# Designing a minibinder against 3-isopropylmalate dehydratase

This site on bacterial 3-isopropylmalate dehydratase poses a problem of mixed chemistry. It combines hydrophobic helical faces, a polar stretch containing arginines and asparagines, and an exposed strand edge. A 90-residue minibinder has to cover the oily surface while finding partners for the polar groups it buries. Nothing here is measured: every structure and outcome is a prediction.

Target: MIRGHVWKFGANINTDVIMPGHVYDQSEAIQTKAAFAGVRPGFSDIFQAGDLIVAGTNFGTGSSRPAARSLRNLGCACLVADSINSLFFRNCVNFGLLALECEGVSALVEEGGELEIDIDNWQLREIGTGKVLPILPVPPRLLAIMRGGGIFPVLEREGLIVVQR

Starting binder: MSIIEKNKELFEELFKGTDNLMDQLMVFKQVYKELNPGVPPKKIIMYFFKFSKIKVTEDAKDNPKFRELMKYMAEILVEELEEEEKEEKQ

This is the structural model for those sequences.
């Protein structure tokens, strides 16, 4: 069960909105601080670890930049959108960001609201209203990678690689 | 002389900025593509493992799960490189 406060964005969020082009060659920390800065100045300063991001249709369009990493590093417990761009979804898997499609979620919740997400039963509930929507289930193998911290942490946990530190 | 031997010092320096392997892969992909235009994306991952502190274990040999995860990673990398080419031409 995942529960958190919602930061809400619109439809057709491009990866350049999530990770602005001017920070593309900058450090991970600078990229994280710039998350959504073009549409929400100072977002990284007000976002709390464990918070949720909600968006409309077609989230994550555009370039293949590591925007999913920025959201994971921000402490986003879950990204929920009406629909998610397929390449961006796979990057969420690779970087270990829990990303879920839930048709109607953008209409269900307002910013500052709170969601409770049940990935065992594939539904979410808006806490203030009690309204429930179904979540599009994530295949178990992909979910395990998302929840496992990304593909390299999973490879390491499964004993398939060893990282010399 | 292999590409690994020619560029070892460069990548050691580039990787000092982070211990995160996915970050290192993304930096490696960008720099390696610039130095070796036309290199197949599958080879980028193979060479990344050789420049990194990653050791593939004996349990990974002939392991279908390892092969599947590597294939998944390579497919995403191909899609990323193709999308970047479209943006450069626009």
């Amino acid at each position: 069960m995942i529960r958190g406060h919602v930061w809400k964005f619109g439809a057709n969020i491009n990866t350049d909105v999530i990770m602005p082009g001017h920070v593309y060659d900058q450090s991970e920390a600078i990229q994280t601080k710039a998350a959504f800065a073009g549409v929400r100045p100072g977002f990284s300063d007000i976002f709390q670890a464990g918070d949720l991001i909600v968006a409309g249709t077609n989230f994550g369009t555009g370039s293949s930049r590591p925007a999913a990493r920025s959201l994971r590093n921000l402490g986003c417990a879950c990204l929920v959108a009406d629909s998610i761009n397929s390449l961006f979804f796979r990057n969420c898997v690779n970087f270990g960001l829990l990303a879920l499609e839930c048709e109607g979620v953008s209409a269900l919740v307002e910013e500052g609201g709170e969601l409770e997400i049940d990935i065992d039963n594939w539904q979410l509930r808006e806490i203030g209203t009690g309204k429930v929507l179904p979540i599009l289930p994530v295949p178990p193998r992909l979910l395990a990678i998302m929840r496992g911290g990304g593909i390299f942490p999973v490879l390491e946990r499964e004993g398939l690689i060893v990282v010399q530190r | 002389m292999s590409i690994i031997e020619k560029n070892k010092e460069l990548f050691e320096e580039l990787f000092k900025g982070t211990d995160n392997l996915m970050d290192q892969l993304m930096v490696f992909k960008q720099v390696y593509k610039e130095l070796n235009p036309g290199v197949p994306p599958k080879k980028i991952i193979m060479y990344f493992f050789k420049f990194s502190k990653i050791k593939v274990t004996e349990d990974a040999k002939d392991n279908p799960k390892f092969r599947e995860l590597m294939k998944y990673m390579a497919e995403i990398l191909v899609e990323e490189l193709e999308e970047e080419e479209k943006e450069e031409k626009q």

At the start, binder helices 2 and 3 gather around target F152, a short binder strand pairs with the target's strand, and helix 4 runs across the site. Each step changes binder residues in the running best and is compared with it.

## The strand edge and the middle of helix 4

Step 1, K53→L, sends computed binding sharply down. Just before the binder's strand, K53 lies against target Q164 and forms a backbone hydrogen bond with it. With leucine, the complex cannot be modelled reliably, so the cause remains unclear. The starting design stays the running best.

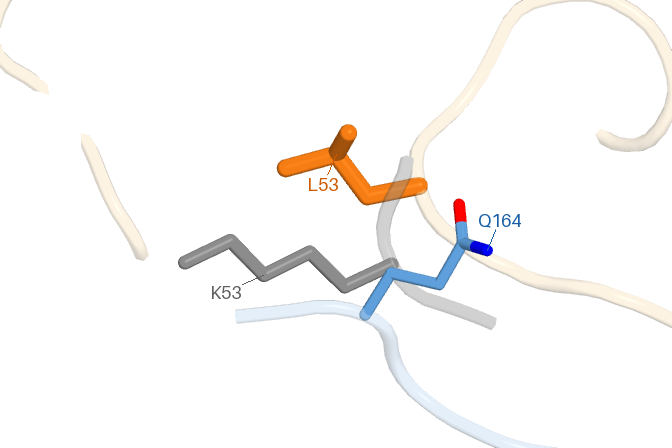
K53→L beside target Q164, with the old side chain gray, the new one orange and target residues blue. These views use one predicted model apiece and draw its polar contacts as dashes; the discussion ignores those that don't recur across predictions.

Step 2, I76→T, outperforms the start by a wide margin in silico. Isoleucine in helix 4 rests against target R90. Threonine keeps that contact and adds a hydrogen bond to target N94, which suggests that a small hydroxyl-bearing side chain suits these polar surroundings. Binder N20 and D23 also reach target F95. This becomes the running best.

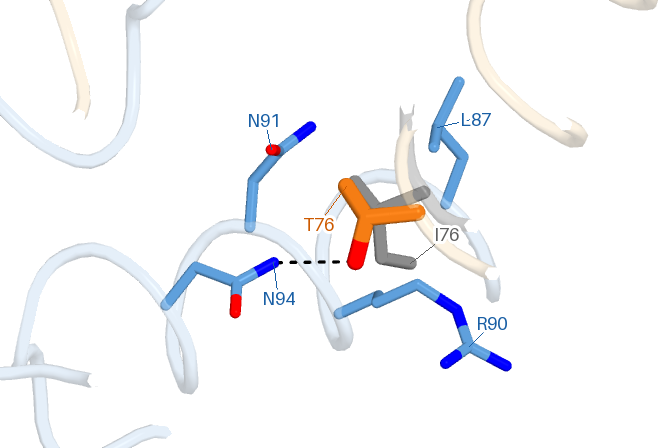
I76→T among target L87, R90, N91 and N94.

## The approach to helix 2 and the length of helix 4

Step 3, T18→H + N20→Y + D23→S + I54→V, leaves computed binding about level. In the loop before helix 2, H18 swaps a hydrogen bond to target E28 for one to the target's Q26 backbone, while Y20 spreads over target R69, F95 and P153. S23 gives up a salt bridge to target R69 but replaces a like-charge encounter with target E28 by a hydrogen bond. V54 still meets target I161. Gains and losses may cancel, and the changes are not kept.

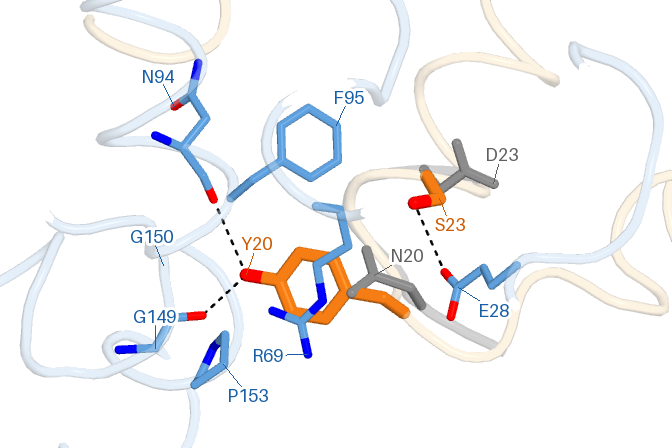
N20→Y and D23→S near target E28, R69, N94, F95 and P153.

With K55→Q + D59→P + E68→D + E83→Y, step 4 roughly ties in silico. Q55 preserves the backbone pairing with target V162, and P59 replaces a residue that hardly reaches the target. The shorter D68 loses target R141, while Y83 hydrogen-bonds to the backbone of target G62 and S63 as binder E87 lets go of S63. The running best stands.

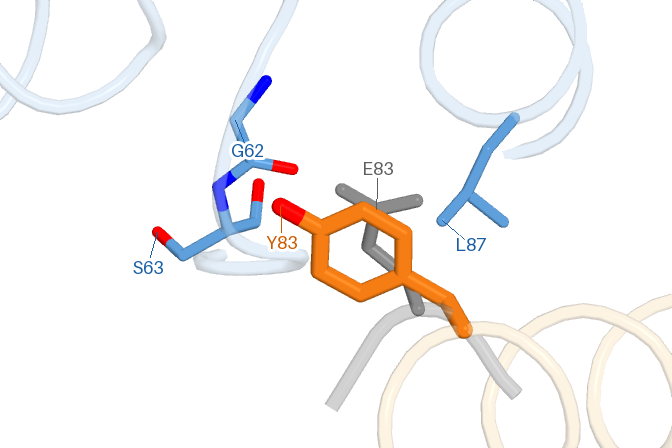
E83→Y beside target G62, S63 and L87.

Computed binding falls steeply in step 5, D59→N + F66→I + L69→R + T76→A. N59 makes no lasting contact, and I66 only grazes target L155 and L160, which phenylalanine covered. R69 gains a salt bridge to target E158 but brings charge into the hydrophobic patch of target I145, I151 and L155. A76 cannot hydrogen-bond to target N94. Any of the last three could be costly, and the set is discarded.

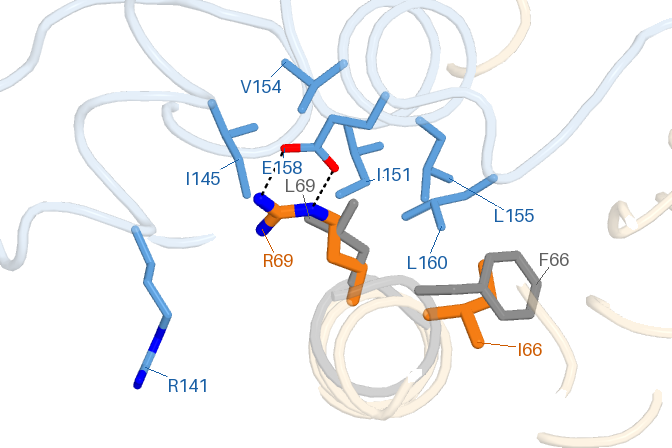
L69→R and F66→I against target I145, I151, L155, E158 and L160.

## Helix 3, the strand and their surroundings

Step 6, F48→L, underperforms heavily in silico. The ring in helix 3 leans on target F152, which leucine scarcely reaches, and binder T18 and N20 lose their contacts with target E28 and F95, respectively. The ring may both cover F152 and support the binder's local shape. F48 stays.

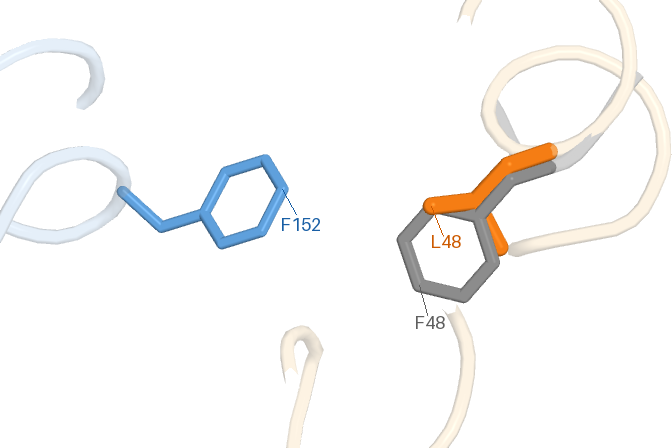
F48→L next to target F152.

In step 7, K53→F + E68→I + E75→Y + E80→I, computed binding drops a long way. No dependable binding arrangement emerges. The changes remove acids that met target R141 (E68), R90 (E75), and S64 and N91 (E80), and they also replace K53, so the blame cannot be assigned. None is kept.

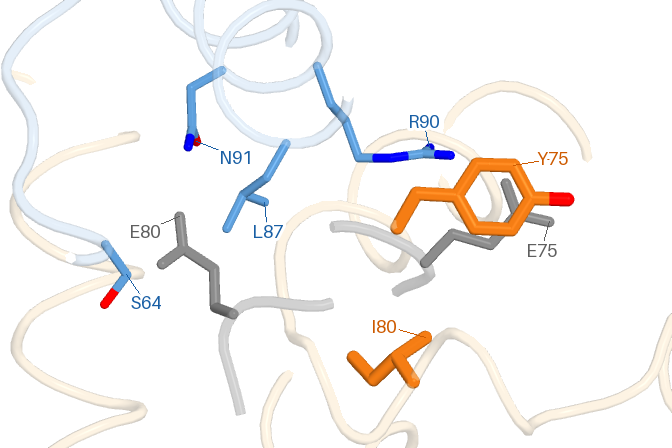
E80→I and E75→Y, laid onto the earlier design's pose, near target S64, L87, R90 and N91.

Step 8 is K53→Y, and computed binding goes down. Tyrosine retains both the backbone bond and the contact with target Q164, so local contacts do not explain the result. Farther away, binder N20 and D23 lose target F95, and binder E80 loses its hydrogen bond to target S64. Lysine remains.

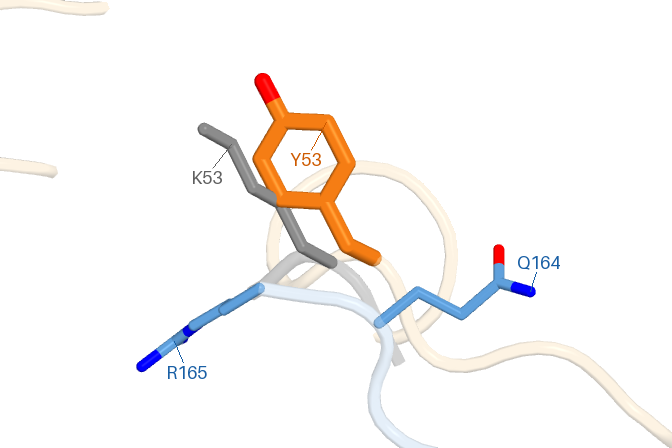
K53→Y beside target Q164 and R165.

K55→D, in step 9, performs about as well as the running best in silico. Aspartate keeps the pairing with target V162 and adds a hydrogen bond to target Q164. Tolerance of a charge reversal suggests that this strand position works mainly through its backbone. K55 is retained.

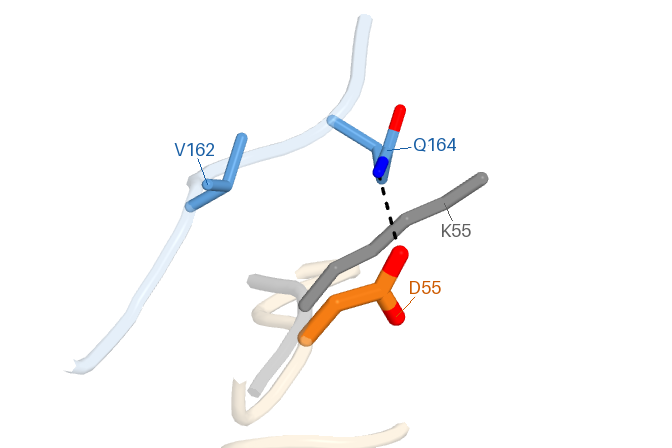
K55→D alongside target V162 and Q164.

Step 10, F49→L + K53→R + E79→D + E80→I, underperforms in silico. R53 keeps its contacts with target Q164, and D79 keeps the salt bridge to target R90. However, L49 largely withdraws from target F152, and I80 cannot hydrogen-bond to target S64 or N91. These losses are plausible causes, though neither is tested alone. The running best is unchanged.

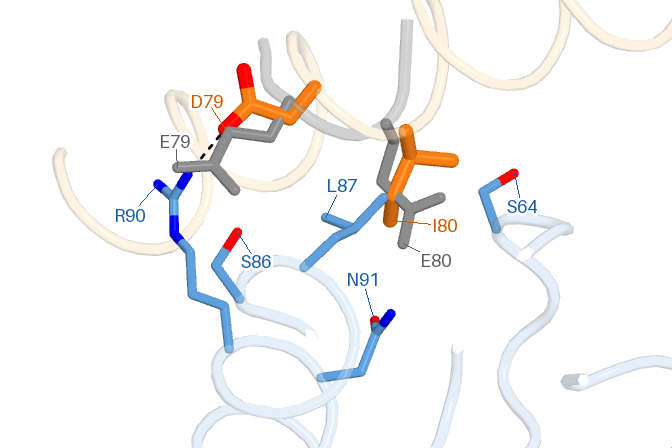
E80→I and E79→D near target S64, L87, R90 and N91.

For A60→D, step 11, computed binding goes far down. Both residues touch target L160 from the loop after the binder's strand, but with aspartate, binder T57 loses its side-chain hydrogen bond to the L160 backbone. A carboxylate against a leucine probably fits poorly and unsettles the loop. Alanine stays.

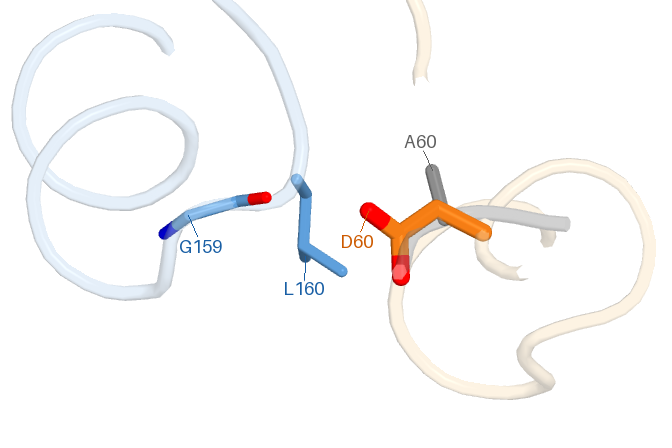
A60→D next to target G159 and L160.

## Helices 2 and 4 along the polar stretch

Computed binding goes up in step 12, N20→D + M22→L + Y72→F + E80→D. D20 trades contact with target F95 for a salt bridge to target R72. L22 keeps methionine's target partners, N94, F95 and F152, and F72 keeps tyrosine's: R90, V93, N94 and L142. The shorter D80 still hydrogen-bonds to target S64 and N91. Elsewhere, binder M26 settles against target R65, P66 and F95, while binder F48 loses target F152. The new charge pair may help, but the credit belongs to the set, which enters the running best.

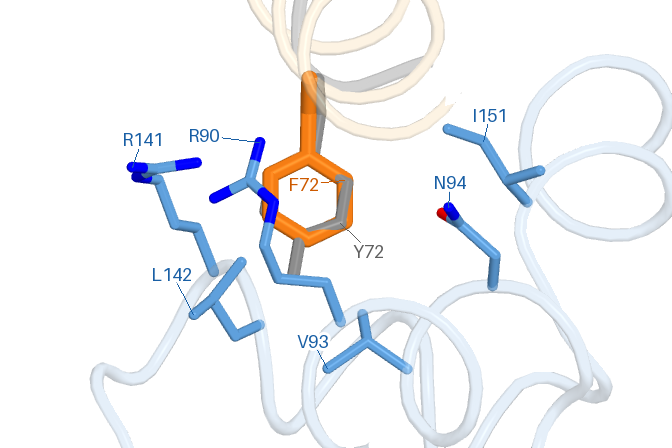
Y72→F among target R90, V93, N94 and L142.

Step 13, I3→F + L25→A + D59→K + E83→L, underperforms badly in silico. Position 3 in helix 1 stays clear of the target, and K59 gains a hydrogen bond to the target's E158 backbone. L83 shifts from target L87 toward S63, still touching G62. A25 no longer reaches target F152, and binder T76 loses its bond to target N94. Uncovering F152 is a likely contributor. The set is dropped.

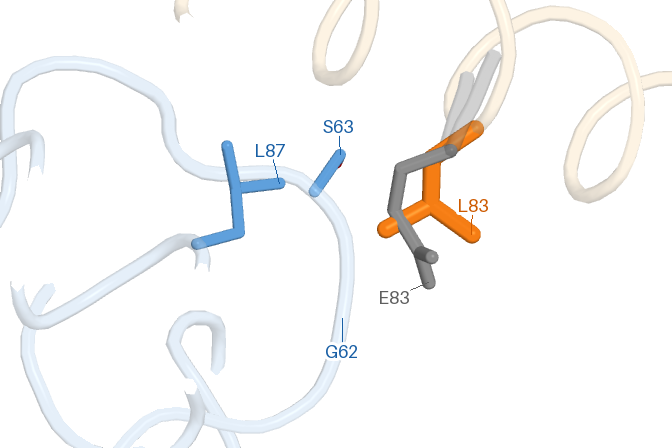
E83→L near target G62, S63 and L87.

T76→R, in step 14, lowers computed binding greatly. By now threonine hydrogen-bonds to both target R90 and N94. Arginine forfeits those bonds and reaches target N91, which binder D80 releases. A long cation beside target R90 seems to disrupt a network that threonine fits. T76 remains.

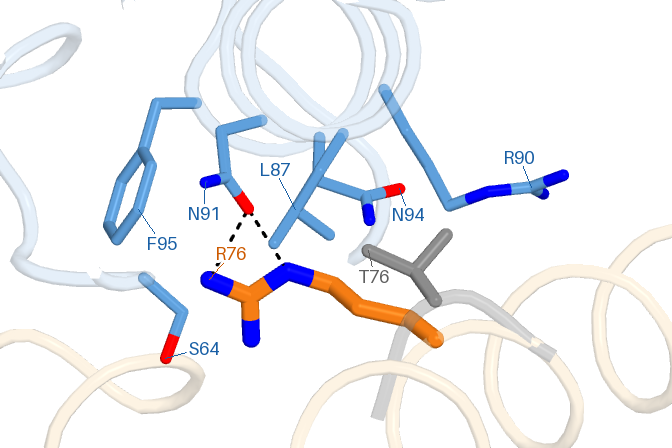
T76→R among target R90, N91, N94 and F95.

Step 15, E83→L alone, underperforms in silico. Leucine keeps target G62 and L87 and adds S63, so nearby contacts offer little explanation, although binder M26 loses target R65, P66 and F95. The decline is milder than in step 13, suggesting that the other changes there added to the cost. E83 stays.

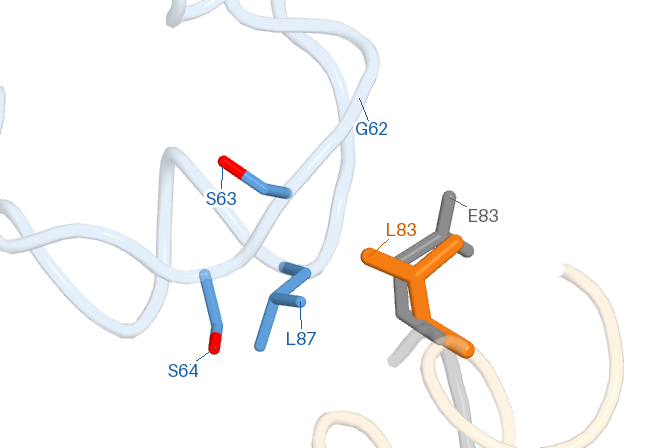
E83→L beside target G62, S63, S64 and L87.

## The complete interface

The overall best comes from step 12 and carries N20→D + M22→L + Y72→F + I76→T + E80→D. It far outperforms the start in silico, and its interface is predicted with confidence.

Final binder: MSIIEKNKELFEELFKGTDDLLDQLMVFKQVYKELNPGVPPKKIIMYFFKFSKIKVTEDAKDNPKFRELMKFMAETLVEDLEEEEKEEKQ

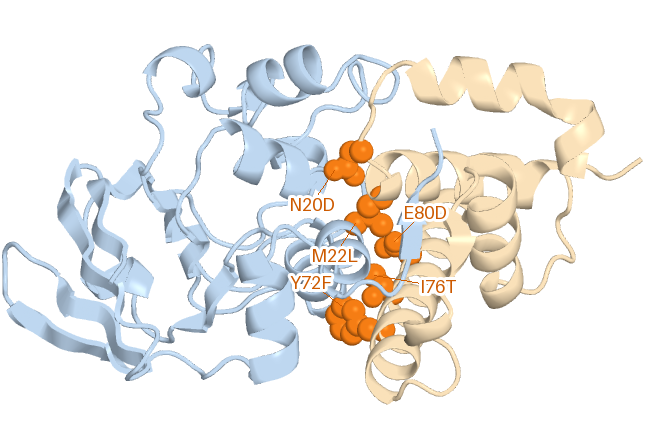
The final complex, with the target pale blue, the binder pale orange and side chains that differ from the start as orange spheres.

The predictions favor a hydrophobic center. Binder L21, L22, L25, F49 and M73 surround target F152, with phenylalanine also preferred at nearby position 48. Binder F66 and L69 cover the patch around target L155, F72 meets target V93 and L142, and the small A60 rests on target L160. Variants that shrink the large side chains here or introduce charge fare poorly in silico, though most carry several changes.

Along the polar stretch, the predictions favor short hydrogen-bonding side chains. The clearest case is threonine at binder position 76, facing target R90 and N94, where isoleucine and arginine both do much worse. Binder D80 serves target S64 and N91, and acids at 20, 23, 68, 75 and 79 pair with target arginines. At the strand edge, binder K53, K55 and T57 supply backbone pairing, and only position 55 shows tolerance among those tested. Leucine or an aromatic at 53, leucine at 83 and aspartate at 60 are best avoided, since computed binding goes down with each.